# Reading a minibinder's interface with shikimate kinase

The target is a shikimate kinase sequence from Flavobacteriales: MGMKTWYLWGYMGSGKSSLGRAVARKHELEFQDLDELIVRESGLSVSDFIDQKGELSFRKLERQLLIEHEGFEGILSCGGGTPCYYDNADWMVEHGQTIYLSASVGWLHQRLAASRARGTKRPLLSGVADDDLAEFIAKHLFERLPFYQKAAHKIAVDKNSSDQVVAMLAELIQTK

The starting design is a 70-residue minibinder: MEIDYEEFLKYLRLFDEDTELARAFREVFRKVFKKLWELDKKGKGSDDETFEELQQELYDDFKEVFKKLQ

Structure prediction before any mutation:
Amino acid sequence: MGMKTWYLWGYMGSGKSSLGRAVARKHELEFQDLDELIVRESGLSVSDFIDQKGELSFRKLERQLLIEHEGFEGILSCGGGTPCYYDNADWMVEHGQTIYLSASVGWLHQRLAASRARGTKRPLLSGVADDDLAEFIAKHLFERLPFYQKAAHKIAVDKNSSDQVVAMLAELIQTK
Amino acid sequence: MEIDYEEFLKYLRLFDEDTELARAFREVFRKVFKKLWELDKKGKGSDDETFEELQQELYDDFKEVFKKLQ
Repeated sequence: MGMKTWYLWGYMGSGKSSLGRAVARKHELEFQDLDELIVRESGLSVSDFIDQKGELSFRKLERQLLIEHEGFEGILSCGGGTPCYYDNADWMVEHGQTIYLSASVGWLHQRLAASRARGTKRPLLSGVADDDLAEFIAKHLFERLPFYQKAAHKIAVDKNSSDQVVAMLAELIQTK
Repeated sequence: MEIDYEEFLKYLRLFDEDTELARAFREVFRKVFKKLWELDKKGKGSDDETFEELQQELYDDFKEVFKKLQ
């Protein structure tokens, strides 16, 4: 059975990779993470890549790898910014199935604040003070929402348990 | 009410400049953010209709500020 590429979109902290891996494992589907592909190609973490080569170079490599993975049969978890650059959102809609994993600012803030407290570094949040994080997430989400809204499907991860989201993803993939 | 998203993104990108216009944009945004945050505390911040209404409000206010300070 020829499976289409299923692109997972969502803001950082929405659980794209963890949820995508969970559904892939449960249903024996292939899974890839675009940021991991970039790390593998460059030999640099996302943070180090952006620090050393800049965001523009990161977005160019990201698009290159996205397009090179045309025809991948499985679930591809995208970076939070992937749909927002170039014609990437339109390209993914044309070449596969797209799912936006949506969440409220407050839900995302809680998760991102917790991960920051544990030492997780996220280049796009570099220089954002803790007291400003929620407002930054809100502005950033408003910037990205017009792109995320292009997705063919939407699943609210802040209103469903992880198990429920995995079941919803599986149902979409099986009935398409 | 419709949003011209290219225009909306332009306004958001001017946000970080050190200009009278950008300061006015930040004030408009802060007002909308406070509304969003209060709705978030009530579990309503991610409802599609709520987000669309706040997005429209933000766009309309940005457009008015841009027109006024242009």

The site centers on a helical stretch of the target, where nonpolar Ala138, Leu141, Phe142, Leu145 and Pro146 lie among charged Glu135, Lys139 and Glu143. Alongside are the segment from Ala103 to Gly106 and a charged patch of Lys154, Asp158 and Lys159. All three binder helices reach this surface. Every residue numbered above 100 belongs to the target.

The structures and binding effects described here are all predictions, not measurements. Each mutant is made from, and compared with, the best design so far, called the parent.

## 1. Phe33→Lys/Phe51→Met

In the computational screen, Phe33→Lys/Phe51→Met is predicted to weaken binding sharply. In the parent, Phe33 on helix 2 rests against target Ala134, Glu135 and Ala138, while Phe51 on helix 3 meets Leu141, Phe142 and Leu145. The mutant cannot be placed reliably, so its contacts are unknown. Removing two rings from largely nonpolar patches is a plausible cause, but their effects cannot be separated.

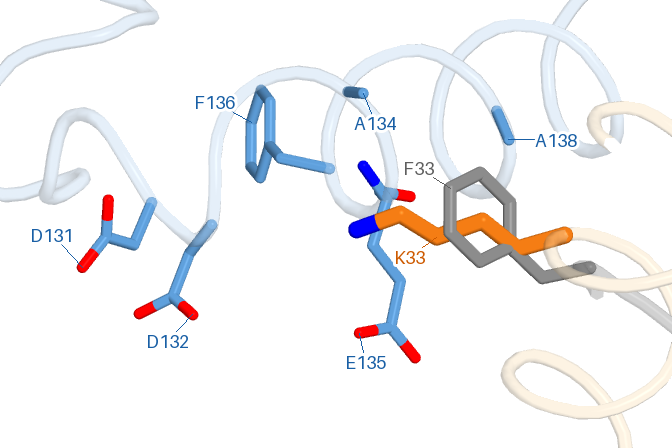
Phe33→Lys is overlaid on the parent's pose near Ala134, Glu135 and Ala138, with the old side chain gray, the new one orange and target residues blue. In every panel, a dashed line is a polar contact in that particular model; the description keeps to bonds found in a majority of the models.

## 2. Phe33→Ile/Ser46→Arg

With Phe33→Ile/Ser46→Arg, the binder is expected to bind much less tightly. Ser46, in the loop before helix 3, touches target Ser104 and hydrogen-bonds to Asp158. Arginine might seem a natural partner for that aspartate, yet no dependable binding arrangement emerges. It may be too long for the space, or branched isoleucine may cover the target's alanines less well than a ring.

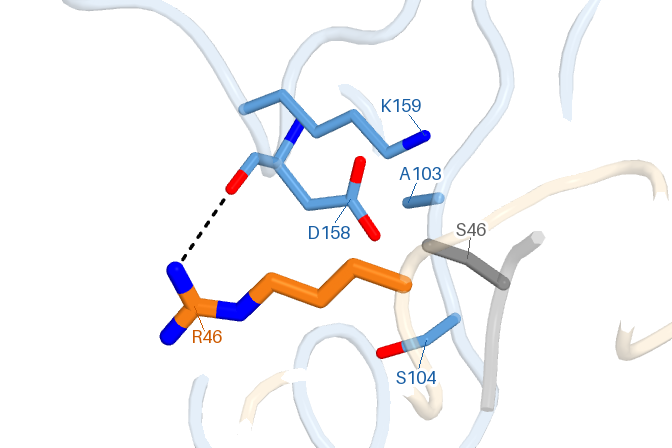
Ser46→Arg is shown with target Ala103, Ser104, Asp158 and Lys159.

## 3. Asp16→Gln/Asp40→Ser

The predicted interface for Asp16→Gln/Asp40→Ser is far worse than the parent's. Loop residue Asp16 only grazes target Lys139, but Asp40 on helix 2 hydrogen-bonds to Ser104 and the backbone of Gly106. A carboxylate suits the exposed backbone amides at the start of a helix, and shorter, neutral serine may be a poor replacement. That makes position 40 the likelier cause, although the mutant's placement is uncertain.

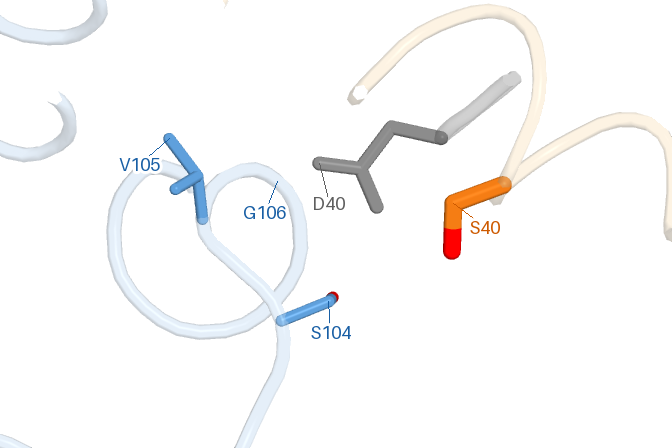
Asp40→Ser is overlaid on the parent's pose beside target Ser104, Val105 and Gly106.

## 4. Leu36→Lys/Phe51→Tyr

Once Leu36→Lys/Phe51→Tyr is made, the modelled interaction is severely undermined. Leu36 on helix 2 lies against target Val105 and Phe142, nonpolar neighbors that offer lysine's charge no partner. Tyrosine keeps the ring at position 51 and looks like the milder change, but without a trustworthy pose this remains an inference.

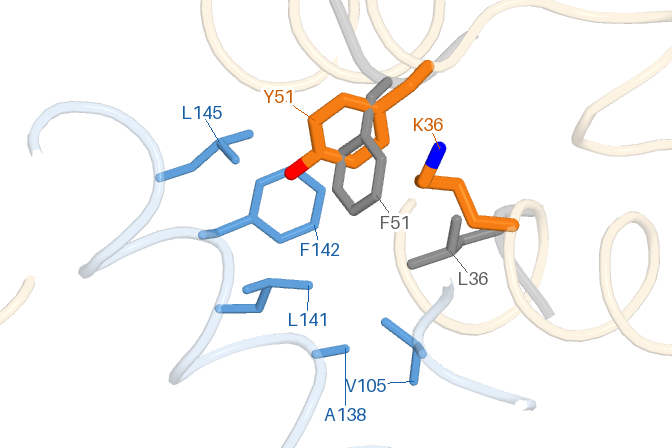
Leu36→Lys/Phe51→Tyr is overlaid on the parent's pose near target Val105, Leu141, Phe142 and Leu145.

## 5. Ser46→Val

Ser46→Val is predicted to weaken binding. Valine has no hydroxyl to bond with target Asp158, and it only brushes Ser104. Next door, binder Asp47 also loses its salt bridge to Lys159. Serine therefore seems both to supply a bond and to help position the loop.

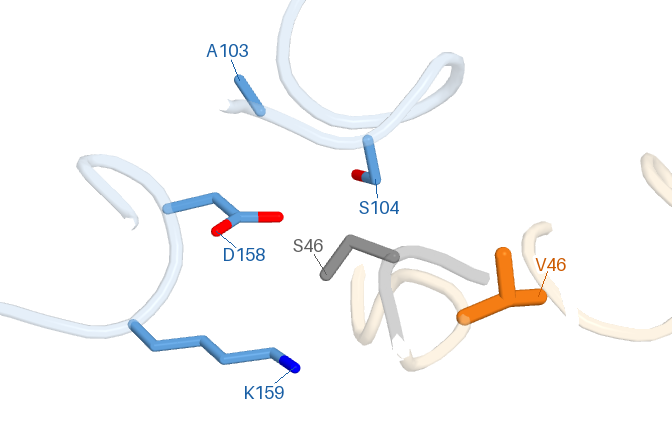
Ser46→Val is shown with target Ser104, Asp158 and Lys159.

## 6. Leu58→Gln

With Leu58→Gln, the binder is expected to bind far less tightly. Leu58 on helix 3 contacts just one target residue, Phe142, yet this polar replacement alone leaves the binder without a convincing placement. The position probably needs a nonpolar side chain, either to shelter the target's ring or to hold the binder's helices together.

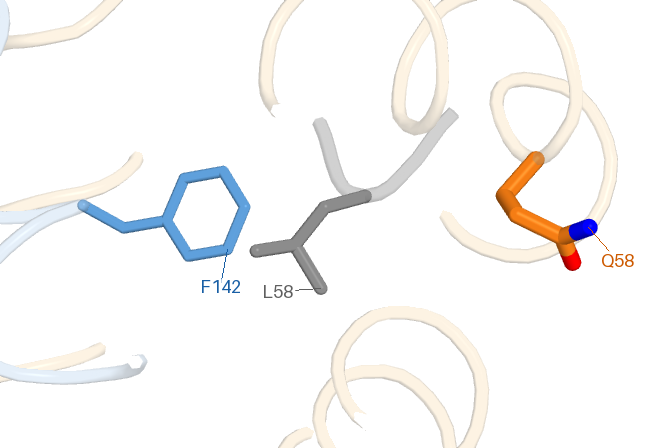
Leu58→Gln is overlaid on the parent's pose next to target Phe142.

## 7. Phe29→Leu/Phe51→Asn

The computed interface for Phe29→Leu/Phe51→Asn falls far short of the parent's. Phe29 on helix 2 spans target Glu135, Ala138, Lys139 and Phe142. Leucine offers less surface there, while asparagine brings a small polar group to the hydrophobic patch at position 51. Either could loosen the packing around Phe142, though the new contacts are too uncertain to read.

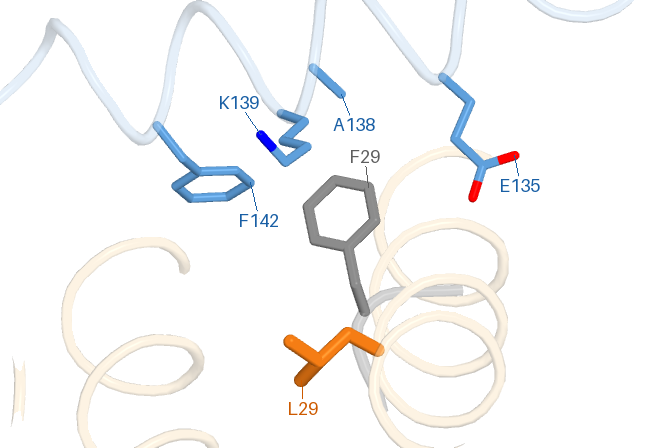
Phe29→Leu is overlaid on the parent's pose among target Glu135, Ala138, Lys139 and Phe142.

## 8. Phe15→Asp

Once Phe15→Asp is made, the predicted interaction is weakened. Phe15 on helix 1 leans on target Lys139, and aspartate turns that contact into a salt bridge. Binder Leu54 also reaches Phe142, but Leu9 loses Glu143 and Trp37 loses His109. An exposed salt bridge competes with water, so it may be worth less than a ring lying along lysine's hydrocarbon stem.

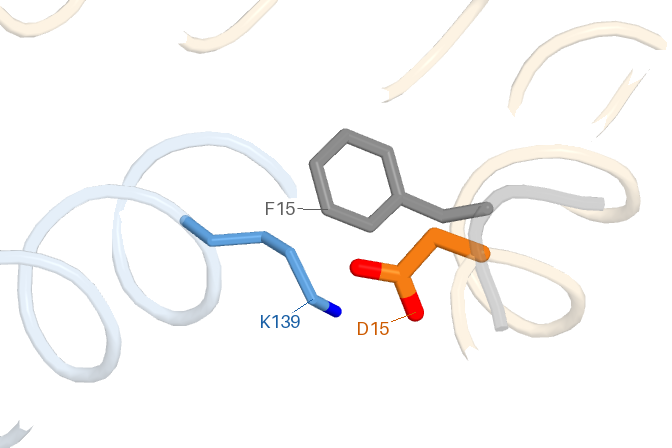
Phe15→Asp is shown beside target Lys139.

## 9. Asp40→His/Ser46→Tyr

In the screen, Asp40→His/Ser46→Tyr is predicted to weaken binding greatly. His40 still touches target Gly106 and Tyr46 touches Ser104, but the hydrogen bonds from both positions disappear. The binder shifts, losing the Asp47 salt bridge to Lys159 and the Trp37 contact with Val105. Bulky rings appear to be poor substitutes for short polar groups along this edge.

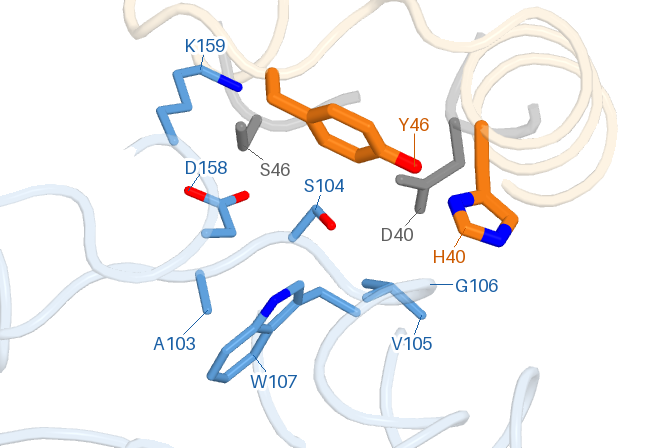
Asp40→His/Ser46→Tyr is shown with target Ser104, Gly106, Asp158 and Lys159.

## 10. Phe8→Tyr

With Phe8→Tyr, the binder is expected to bind more tightly. Phe8 on helix 1 hardly reaches target Phe142, whereas tyrosine hydrogen-bonds to that residue's backbone and settles against Pro146. The hydroxyl seems to add an anchor without sacrificing the ring.

Elsewhere, binder Ser46 meets Ala103, Leu54 meets Phe142 and Gln55 hydrogen-bonds to Gln149, while Trp37 loses His109. This mutant replaces the starting design as the parent.

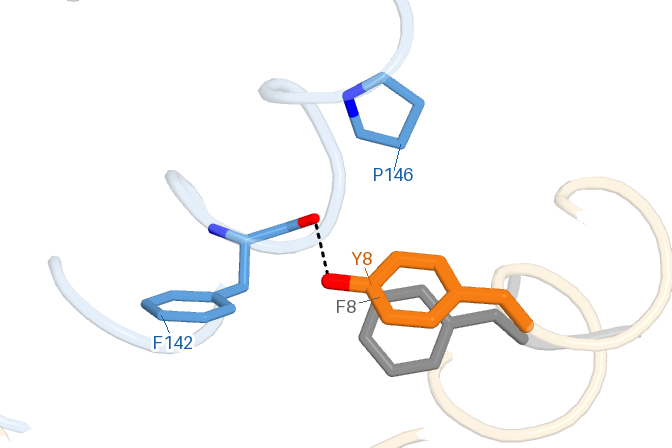
Phe8→Tyr is shown with target Phe142 and Pro146.

## 11. Trp37→Leu

The predicted interface for Trp37→Leu is about as good as the parent's. Trp37 on helix 2 covers target Val105, Gly106 and Ala134, while leucine makes no lasting contact with the target. Binder Asp48 gains some packing against Lys154. The tryptophan may contribute less than its size suggests, but with no clear gain, the parent stays.

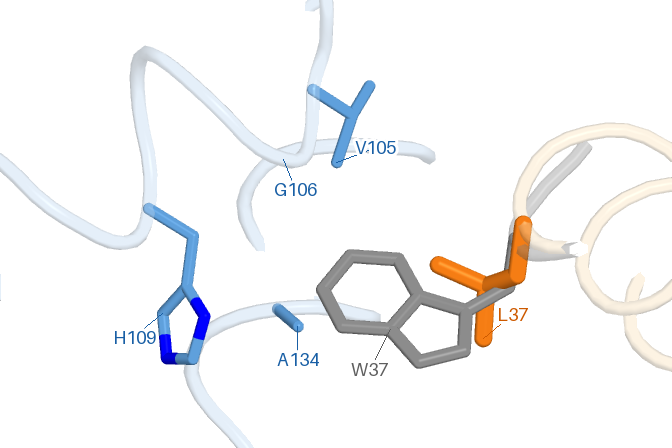
Trp37→Leu is shown with target Val105, Gly106, His109 and Ala134.

## 12. Leu9→Trp/Leu12→Gln

Once Leu9→Trp/Leu12→Gln is made, the modelled interaction is badly undermined. Both helix 1 leucines rest on target Glu143, and Leu9 also meets Phe147. In the mutant, Trp9 hydrogen-bonds to the Glu143 backbone and contacts Pro146 and Phe147, while Gln12 bonds to Lys139 and still touches Glu143.

Binder Ser46 loses Ala103 and Gln55 loses its bond to Gln149, but the contacts do not readily explain so large a decline.

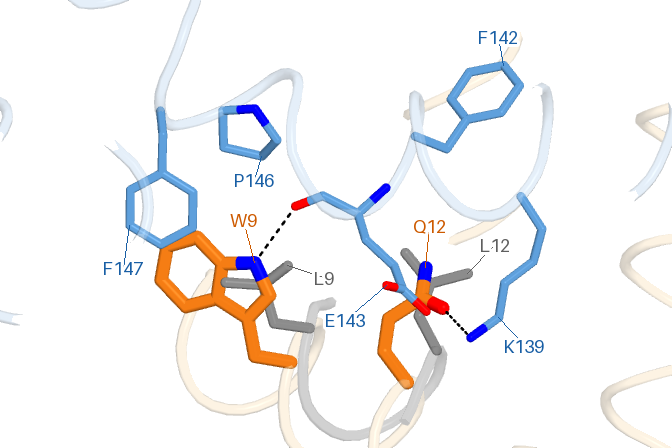
Leu9→Trp/Leu12→Gln is shown with target Lys139, Glu143, Pro146 and Phe147.

## 13. Phe33→Trp/Phe51→Tyr

Phe33→Trp/Phe51→Tyr is predicted to leave binding essentially unchanged. Both positions keep their old partners. Trp33 adds target Val105, and Tyr51 hydrogen-bonds to the backbone of Ala103. These gains may be offset as binder Phe29 loses Glu135 and Trp37 loses Val105. Both positions appear to accept other aromatics, though neither substitution is carried forward.

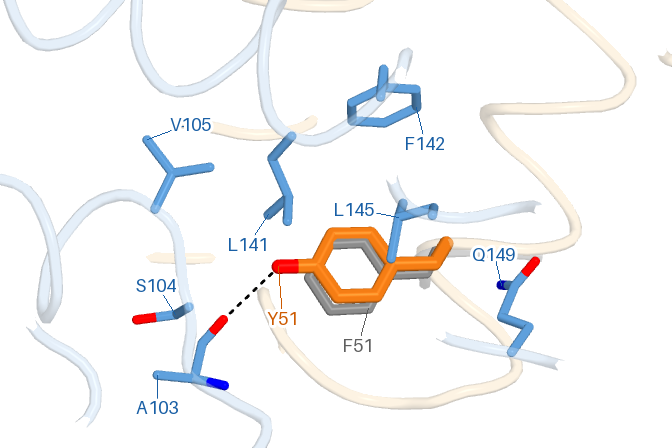
Phe51→Tyr is shown with target Ala103, Leu141, Phe142 and Leu145.

## 14. Phe15→Trp/Leu58→Met

With Phe15→Trp/Leu58→Met, the binder is expected to bind about as tightly as before. Trp15 keeps target Lys139 and reaches Glu135, which binder Phe29 releases. Met58 presses against Phe142, which Leu58 only skims in this parent, and Leu12 now meets that ring too. Both substitutions preserve nonpolar character, perhaps explaining why they fare better than aspartate and glutamine at these positions. The parent is unchanged.

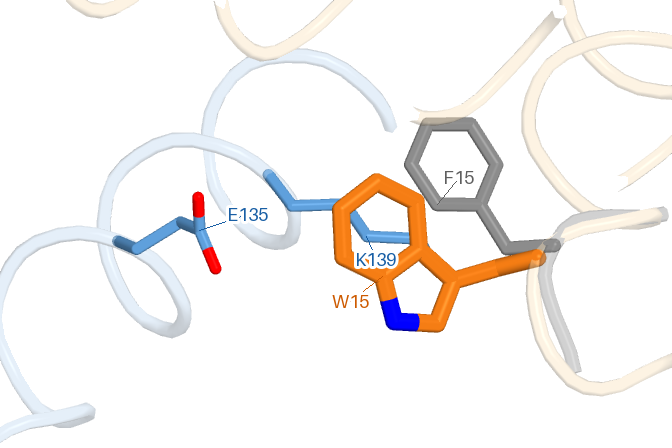
Phe15→Trp is shown with target Glu135 and Lys139.

## 15. Phe51→Trp/Gln55→Met

The computed interface for Phe51→Trp/Gln55→Met is better than the parent's. Trp51 retains target Leu141, Phe142 and Leu145 and extends to Val105. One turn along helix 3, Met55 gives up glutamine's hydrogen bond to Gln149, keeps Phe142 and Leu145, and adds Pro146.

Binder Tyr8, Leu12 and Val32 also close in on Phe142, while Leu36 loses Val105. Fuller coverage of the hydrophobic patch probably explains the gain, though neither substitution can claim it alone. This mutant becomes the parent.

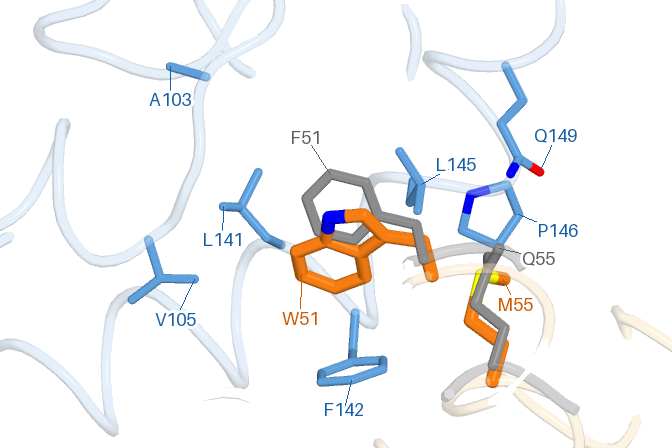
Phe51→Trp/Gln55→Met is shown with target Val105, Phe142, Leu145, Pro146 and Gln149.

## 16. Leu12→Tyr/Phe15→Asp

Once Leu12→Tyr/Phe15→Asp is made, the predicted interaction is greatly weakened. Leu12 fits against target Phe142 and Glu143, and its backbone hydrogen-bonds to Lys139, the residue Phe15 covers. No reliable complex emerges for the mutant. Phe15→Asp is unfavorable by itself in the starting design, and tyrosine may add crowding at position 12.

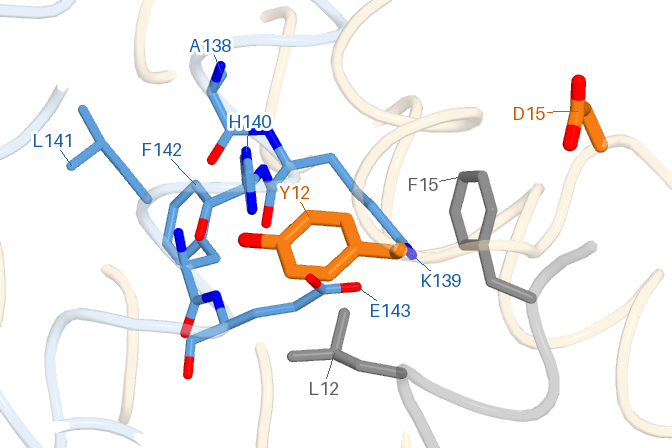
Leu12→Tyr/Phe15→Asp is overlaid on the parent's pose near target Lys139, Phe142 and Glu143.

## 17. Leu36→Glu/Asp48→Asn

In the screen, Leu36→Glu/Asp48→Asn is predicted to leave binding about the same. Glu36 gives up target Phe142 but touches Val105 and hydrogen-bonds to its backbone. On helix 3, Asn48 stays against Lys154 without aspartate's salt bridge. Binder Asp40 loses its bond to Gly106 and sits near the like charge of Asp158. The new backbone bond may help balance these losses, and the parent is retained.

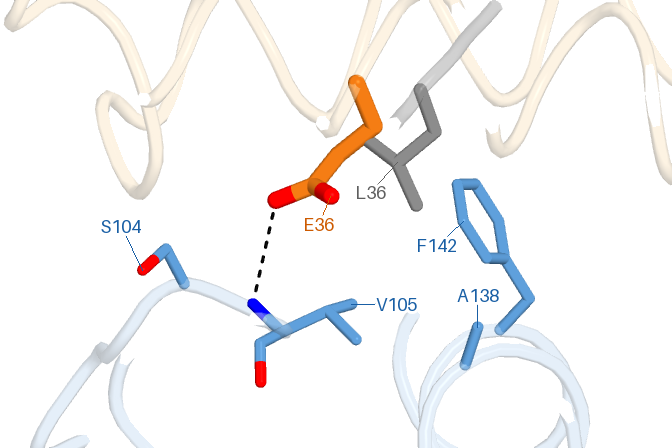
Leu36→Glu is shown with target Ser104, Val105, Ala138 and Phe142.

## The resulting design

The best design overall is mutant 15: MEIDYEEYLKYLRLFDEDTELARAFREVFRKVFKKLWELDKKGKGSDDETWEELMQELYDDFKEVFKKLQ

It carries Phe8→Tyr/Phe51→Trp/Gln55→Met, has a confidently modelled interface, and is predicted to bind far better than the starting design.

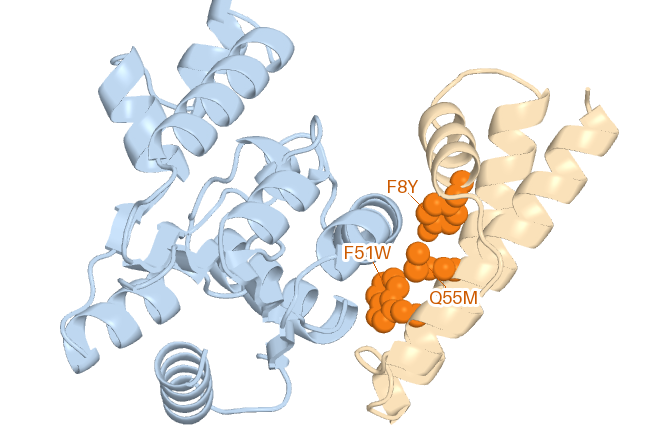
The final complex shows the target in pale blue and the binder in pale orange, with the side chains changed from the start as orange spheres.

## What this target wants

The predictions favor a nonpolar enclosure around target Phe142, built from binder Tyr8, Leu12, Phe29, Val32, Leu36, Trp51, Leu54, Met55 and Leu58. Tyrosine at 8 adds a backbone hydrogen bond, while tryptophan at 51 and methionine at 55 extend the packing as a pair. Aromatic rings suit positions 15 and 33, and leucine or methionine suits 58.

At the polar edge, the models favor short side chains: Asp40 for the target backbone at Val105 and Gly106, and Ser46 for Asp158, with Asp47 and Asp48 pairing with Lys159 and Lys154. There is some latitude, since leucine is tolerated at 37, as is Glu36 together with Asn48.

The clearest things to avoid are glutamine at 58, aspartate at 15 and valine at 46. Paired substitutions also argue, less directly, against removing the rings at 29, 33 or 51, or replacing Leu9, Leu12 or Asp40. Across these predictions, a new polar bond does best when it preserves the packing already in place.